The target is the signal recognition particle 19 kDa protein from TACK group archaea.

Target sequence: MPKARYLRRSDRVVIFPVYIDSSKTRGEGRKVSKTKGIQSPRLSELAGACSALGYDFLVEESASHPREPTESTGVVRVLKKGRKAEMLERIAAQIKRSRSEKTEKVKDK

Starting nanobody: QVQLVESGGGLVQVGGSLRLSCVVSGSILRNNVMGWYRQAPGKRREMVADIFYSGSADYAGSVKGRFTISRDNAKKTSYLQMNNVKPEDTGVYYCRLIDPPGYWGQGTQVTVSS

Here is the predicted structure of the unmutated complex.
């Protein structure tokens, strides 16, 4: 088996906000269907969703997506659990939930 | 256990300034993401600003240029400097942790009067 030079190369998947952004085309970098994506996700929302879903993740605030090299959006690096496509859908769904769960009026009495 | 406590709310005149503070207590992990949200009566709670541990910040369009979020990591504190306030800024302001999620402060009332 490989020795100390074998790194954890495939331990984490890189997830850019554009991957789940329903306001973007697939040519711009979206990797989920528009119906499974979320409108204009923020990096902070990706981080919160990863945390809520129990993922082990790191935030890299300065990373740029190759398709948009002049715009730094940041990225989350998430320890892979299952297929990347499923992780993207779960993260987008969690952002949708987080956005909607806090729109209720404060209930009196 | 983690608690968030806001302070600094109150009455402020249109065009005035107000500074909100949020102190996080308990065993919070490093590299957290903090945020400020607000809710006017009868409206949805909305994001105002968030801030990463590094100090990088993002703002709602309606407050950009008028509000500044900052943090002091040694004091586990987030600040929201509200300048040039408008009537639509009236509401209850909540501090929260965005990462880890699920922690909210009790809210502090900000009322903008003319």
């Amino acid at each position: 088996m490989p020795k100390a030079r074998y790194l954890r190369r495939s331990d984490r998947v890189v997830i850019f906000p554009v991957y789940i952004d329903s306001s973007k085309t697939r040519g711009e970098g979206r990797k989920v269907s528009k119906t499974k994506g979320i409108q204009s996700p923020r990096l902070s929302e990706l981080a919160g969703a990863c945390s809520a879903l129990g993922y082990d993740f790191l935030v890299e605030e300065s990373a740029s997506h190759p398709r948009e090299p002049t715009e730094s959006t940041g990225v989350v690096r998430v320890l892979k659990k299952g297929r990347k496509a499923e992780m993207l859908e779960r993260i987008a769904a969690q952002i949708k939930r987080s956005r909607s769960e806090k729109t209720e009026k404060v209930k009196d009495k | 256990q983690v608690q968030l406590v806001e302070s600094g709310g109150g009455l402020v005149q249109v065009g005035g300034s107000l500074r909100l503070s949020c102190v996080v207590s308990g065993s919070i992990l490093r590299n957290n993401v903090m945020g400020w949200y607000r809710q006017a009566p009868g409206k949805r709670r909305e994001m105002v600003a968030d801030i990463f541990y590094s100090g990088s910040a993002d703002y709602a369009g309606s407050v950009k240029g008028r509000f500044t979020i900052s943090r002091d990591n040694a004091k586990k504190t987030s600040y929201l400097q509200m300048n040039n306030v408008k009537p639509e800024d009236t509401g209850v302001y909540y501090c929260r942790l965005i990462d880890p999620p699920g922690y909210w402060g009790q809210g502090t009332q900000v009322t903008v009067s003319s």

Every structure and binding effect here comes from computed models of the complex, not from measurement.

The first mutant pairs Asn31Ser in the binder's CDR1 with Pro101Gly in CDR3 (numbering runs sequentially along each chain). Asn31 has no consistent contact with the target, while Pro101 rests on the target's Ser51 and Ala52. The predicted effect of the pair is stronger binding, and this mutant becomes the current lead.

The binder shifts, with Ser31 settling against the target's Leu58 and Val59 and Gly101 only grazing Ser51. The backbones of binder Tyr53 and Ser54 gain hydrogen bonds to target Glu61, although other contacts go, including a salt bridge from binder Asp50 to target Arg42. A smaller side chain and a more flexible loop may permit the new fit, but neither substitution can be credited alone.

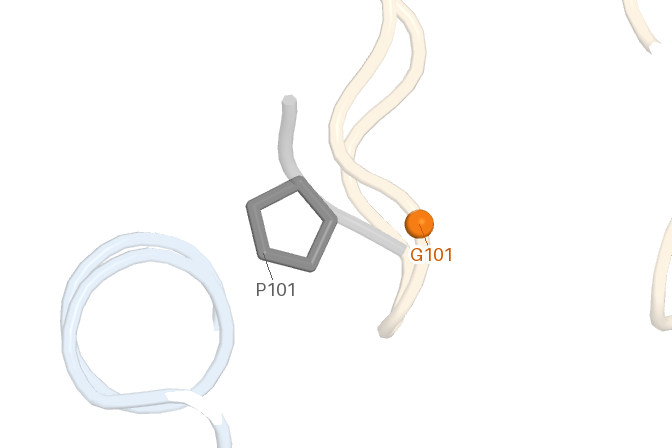
Pro101Gly in close-up, with the old side chain gray and the new residue orange; target residues, blue where drawn, are too distant to appear here. Only one of the repeated predictions is pictured each time, with dashes for its possible hydrogen bonds; the description keeps to bonds found in a majority of the models.

Next come Phe52Asn in CDR2 and Ile98Leu in CDR3. Phe52 lies against the target's Leu43, Ser44, Val59 and Glu61, and Ile98 against its Ala47. With both installed, the nanobody is predicted to be a far inferior binder. It has no reliable placement on the target, so new contacts cannot be read. Losing the ring's nonpolar surface is a plausible cause, though the leucine may contribute.

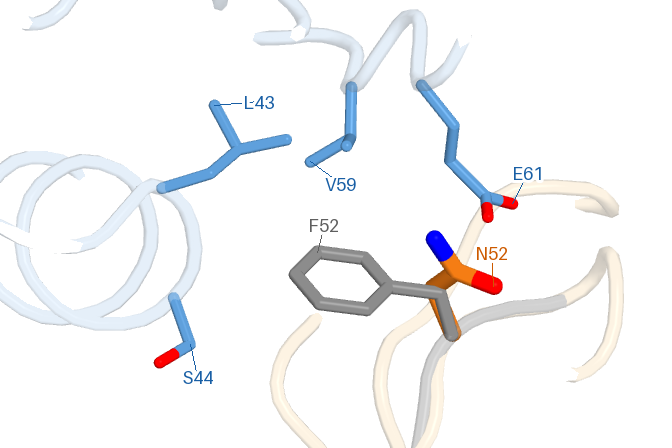
Phe52Asn, shown with target Leu43, Ser44, Val59 and Glu61.

Phe52Pro alone replaces the same ring, which spans a target helix and the neighboring strand. In the computational screen, it is predicted to weaken binding sharply. No dependable pose emerges. Proline probably cannot cover the same patch, and it may also distort the CDR2 backbone.

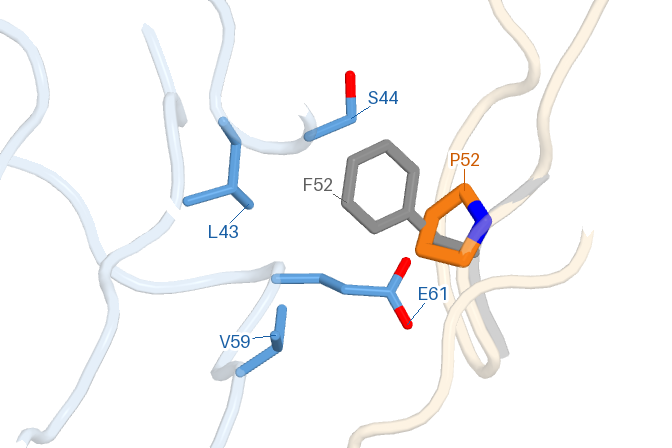
Phe52Pro, shown with target Leu43, Ser44, Val59 and Glu61.

Another mutant combines Ser56Glu with Ile98Phe. In the current lead, Ser56 just brushes target Glu61 and Ile98 sits on target Ala47. This variant's modelled grip on the target loosens. Phe98 spreads over the target's Ser44, Ala47 and Gly48, but the binder moves, Ser31 leaves target Val59, and Glu56 lies close to the equally negative Glu61. Charge repulsion, the bulkier ring or both could be responsible.

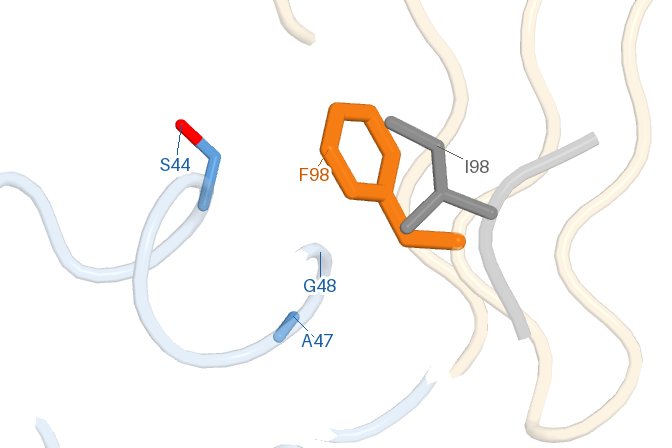
Ile98Phe, shown with target Ser44, Ala47 and Gly48.

Phe52Arg puts a positive charge in place of the ring that touches target Leu43, Val59 and Glu61. It is worth a look because it is predicted to impair binding severely, despite that nearby glutamate. The model finds no convincing arrangement, which suggests that a possible salt bridge is poor compensation for the lost nonpolar packing.

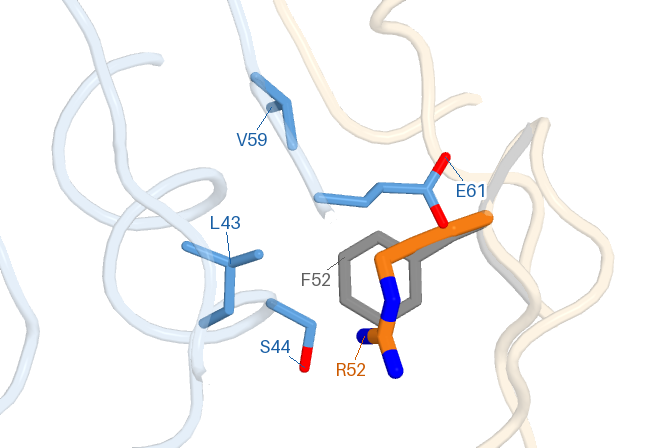
Phe52Arg, shown with target Leu43, Ser44, Val59 and Glu61.

Phe52Trp offers those same target residues a larger aromatic ring. For predicted binding, it is very harmful. The binder cannot be placed with confidence, so being aromatic is apparently not enough, and the site may need phenylalanine's particular size and shape.

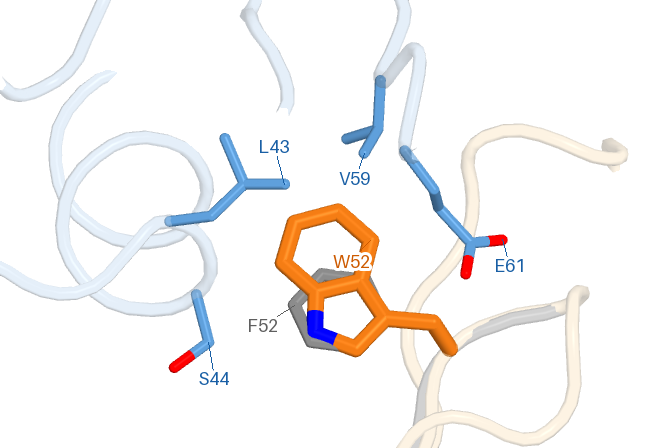
Phe52Trp, shown with target Leu43, Ser44, Val59 and Glu61.

Phe52Lys trades the ring on that patch for a flexible chain with a charged tip. The predicted effect is much weaker binding. Again there is no trustworthy pose. Like the other replacements, lysine presumably cannot reproduce the fit of a compact, flat, nonpolar ring, and the current lead keeps Phe52.

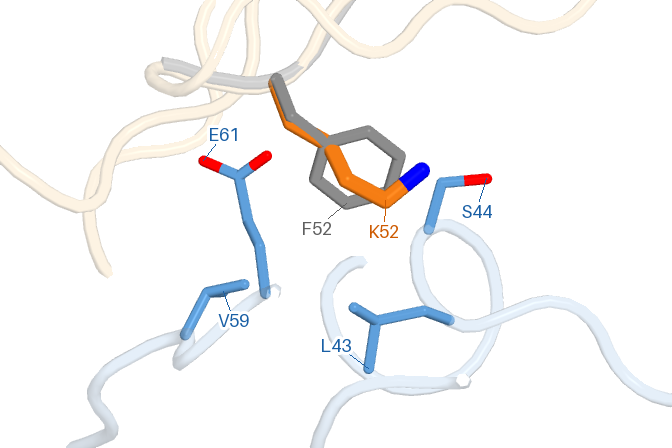
Phe52Lys, shown with target Leu43, Ser44, Val59 and Glu61.

Ile98Val trims one carbon from the side chain that meets target Ala47. With valine installed, the nanobody is expected to be a far poorer binder. Its position on the target becomes uncertain, and the contacts do not explain why so small a change costs so much.

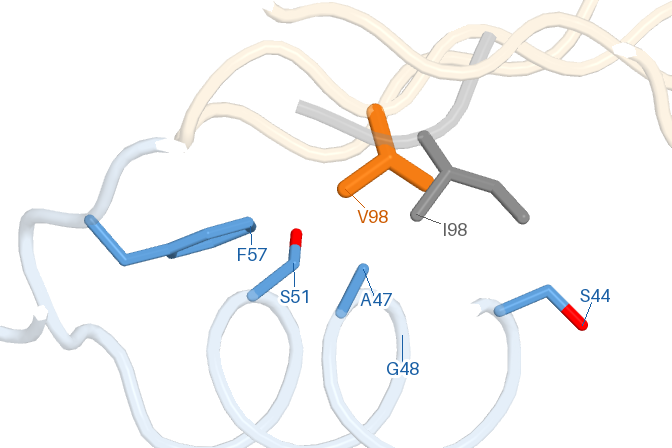
Ile98Val, shown with target Ser44, Ala47, Gly48, Ser51 and Phe57.

Pro100Asn changes a CDR3 residue that leans on Asp56 and Phe57 in a target strand. The screen predicts that it weakens binding. Asn100 still touches Phe57 and even forms a hydrogen bond to its backbone, but the Asp56 contact is gone. Proline's rigidity and packing may be worth more than the new bond.

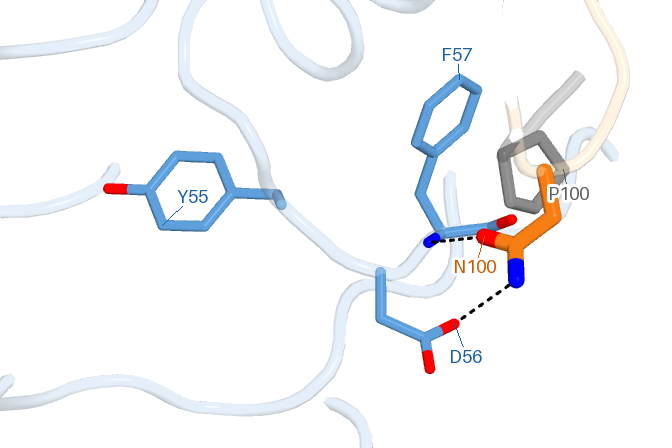
Pro100Asn, shown with target Tyr55, Asp56 and Phe57.

Arg96Gln removes a charge from the base of CDR3, where the arginine makes only glancing contact with target Gly48. The computed grip loosens drastically, and no clear pose remains. So slight a contact does not account for that, though the arginine might help hold the loop in shape.

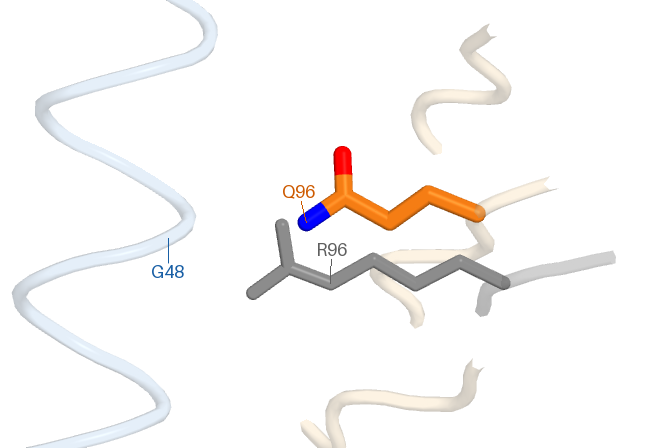
Arg96Gln, shown with target Gly48.

Ile98Tyr brings a large ring to the position facing target Ala47. It merits a look because it impairs modelled binding. Tyr98 reaches both Ala47 and Gly48, yet the binder shifts and Ser31 loses target Val59, just as in the mutant carrying Phe98. The ring seems to gain contact at the expense of the fit elsewhere.

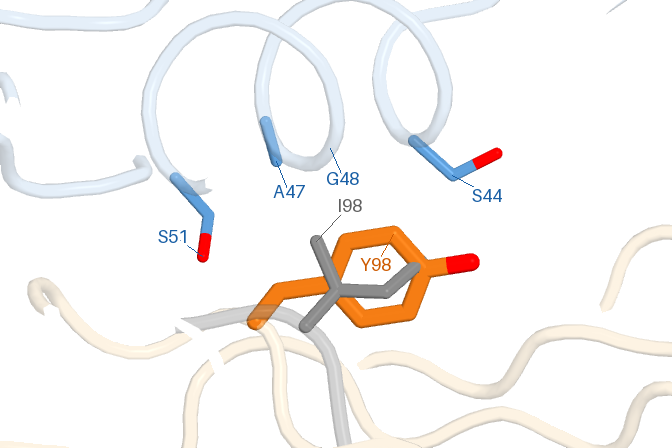
Ile98Tyr, shown with target Ser44, Ala47, Gly48 and Ser51.

Ile98Ala instead cuts the side chain on target Ala47 down to a methyl group. For binding, this is predicted to be harmful. Ala98 keeps that contact, but the pose changes and, despite gains elsewhere, Ser31 again parts from target Val59. Since both smaller and larger residues fare worse, isoleucine's shape probably helps set how the binder sits.

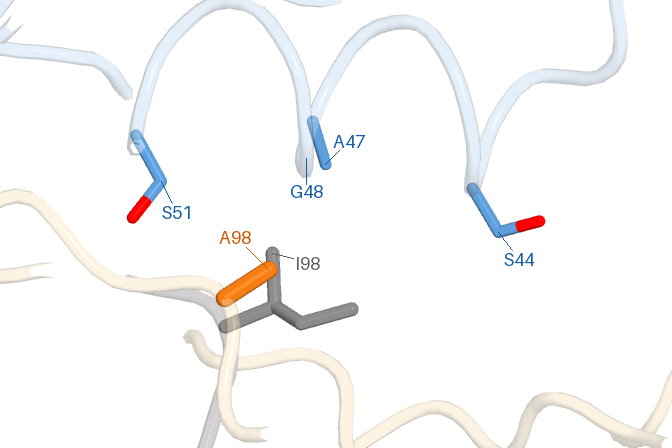
Ile98Ala, shown with target Ser44, Ala47, Gly48 and Ser51.

Leu29Met alters a CDR1 residue that only skims target Leu58. The expected effect is that binding gets neither stronger nor weaker. Met29 makes no lasting contact, while binder Val33 picks up one with target Val59. The position appears peripheral, and the substitution is not carried forward.

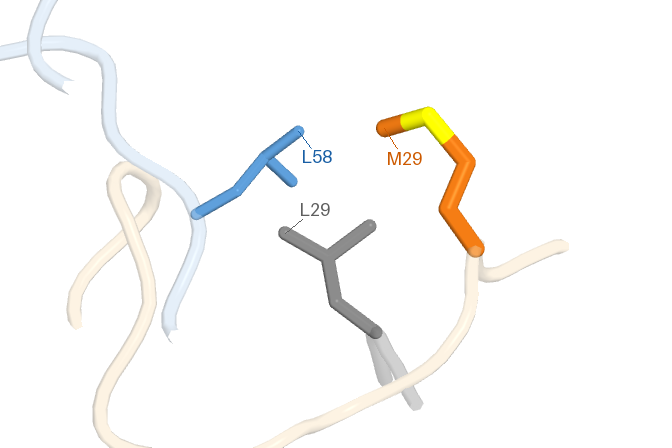
Leu29Met, shown with target Leu58.

Ser31Val places a branched, nonpolar side chain where serine nestles against target Leu58 and Val59. With it installed, the design is predicted to bind far less well. No reliable complex emerges. Although those neighbors are hydrophobic, there may be room for only a very small residue this close to the strand.

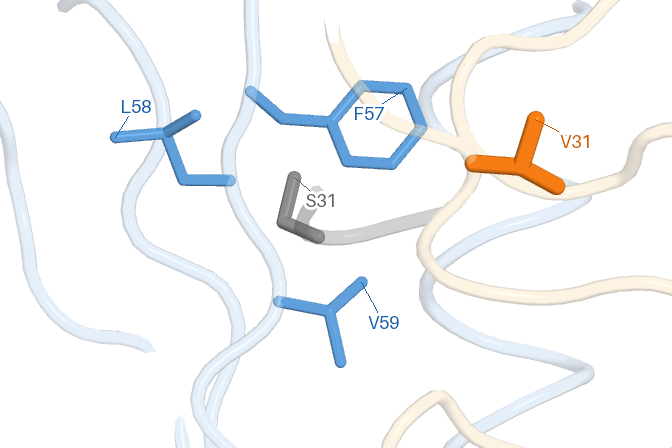
Ser31Val, shown with target Phe57, Leu58 and Val59.

Asp99Gln neutralizes a CDR3 residue whose backbone forms a hydrogen bond to target Ser51. In the screen, it is predicted to strengthen binding, and it joins the current lead. Gln99 makes only light contact with target Ser51 and Phe57, which does not explain the gain. One possibility is that shedding a negative charge helps a loop lying near the target's Asp56.

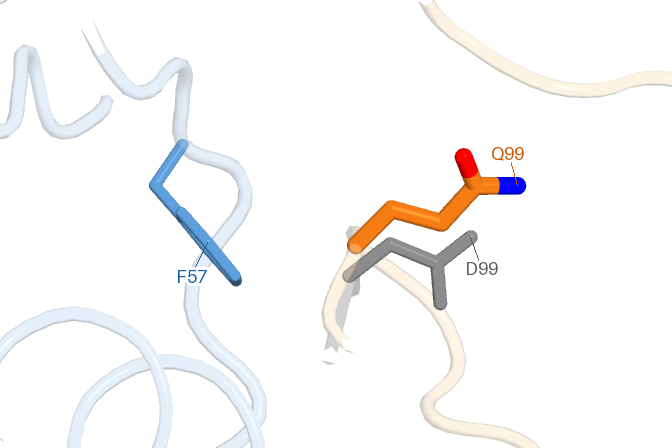
Asp99Gln, shown with target Phe57.

On that background, Pro100Arg replaces the proline resting on target Asp56 and Phe57. The variant's predicted grip loosens. Arg100 merely grazes target Tyr55, Asp56 and Phe57 and forms no salt bridge, though binder Ser31 gains a hydrogen bond to the backbone of target Val59. As with asparagine, losing proline's compact, rigid ring is the probable cost.

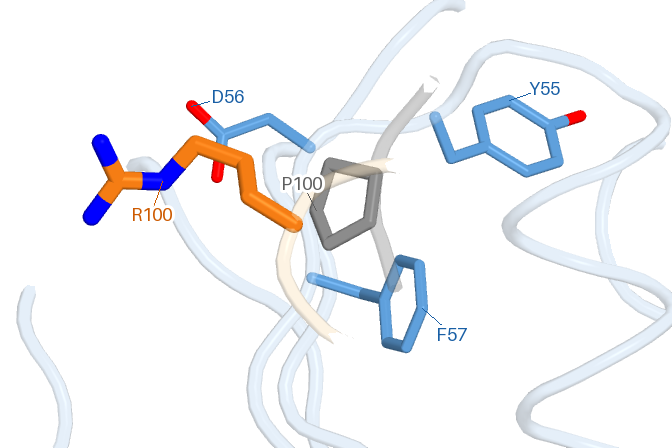
Pro100Arg, shown with target Tyr55, Asp56 and Phe57.

Asp58Tyr changes a binder CDR2 residue that lies against target Arg42. It is worth a look because it improves predicted binding, and it is kept. Tyr58 stays against Arg42, binder Asp50 regains its salt bridge to that arginine, and the backbone of binder Gly102 gains a hydrogen bond to target Ser51. Aromatic rings pair well with arginine's flat, charged end, so the tyrosine may hold Arg42 where Asp50 can reach it.

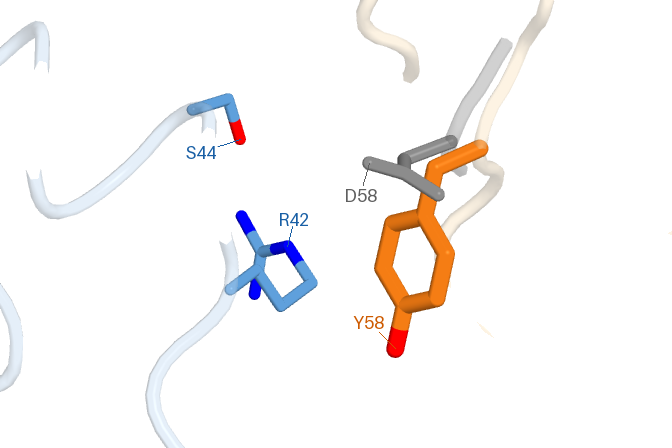
Asp58Tyr, shown with target Arg42 and Ser44.

The best design overall carries Asn31Ser, Asp58Tyr, Asp99Gln and Pro101Gly. It is predicted to bind far better than the starting nanobody, with moderate confidence in the modelled interface.

Final sequence: QVQLVESGGGLVQVGGSLRLSCVVSGSILRSNVMGWYRQAPGKRREMVADIFYSGSAYYAGSVKGRFTISRDNAKKTSYLQMNNVKPEDTGVYYCRLIQPGGYWGQGTQVTVSS

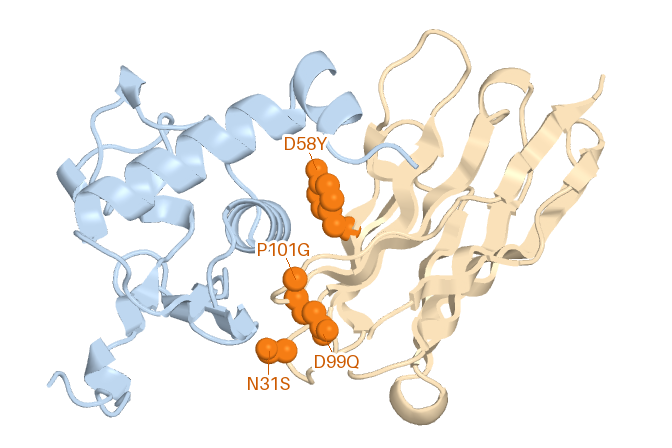
The whole final complex, with the target pale blue, the binder pale orange and the side chains that differ from the start as orange spheres.

The predictions favor a binder that fits closely across the target's helix, from Leu43 to Ser51, and the strand beside it. They call for phenylalanine at binder position 52, bridging helix and strand, and isoleucine at 98, which ends up against target Ala47, Gly48 and Phe57. Along the strand they favor a small serine at 31 and a rigid proline at 100. Elsewhere in CDR3 they prefer arginine at 96 and neutral glutamine at 99, with Gly101 supported only in combination with Ser31.

Around that core, the models favor meeting target Arg42 with the binder's acidic Asp50 and aromatic Tyr58, and offering backbone hydrogen bonds to target Glu61 and Ser51. They argue against resizing or replacing Phe52 and Ile98, adding bulk at 31, giving up Arg96 or Pro100 and, more tentatively, placing a negative charge beside the target's Glu61.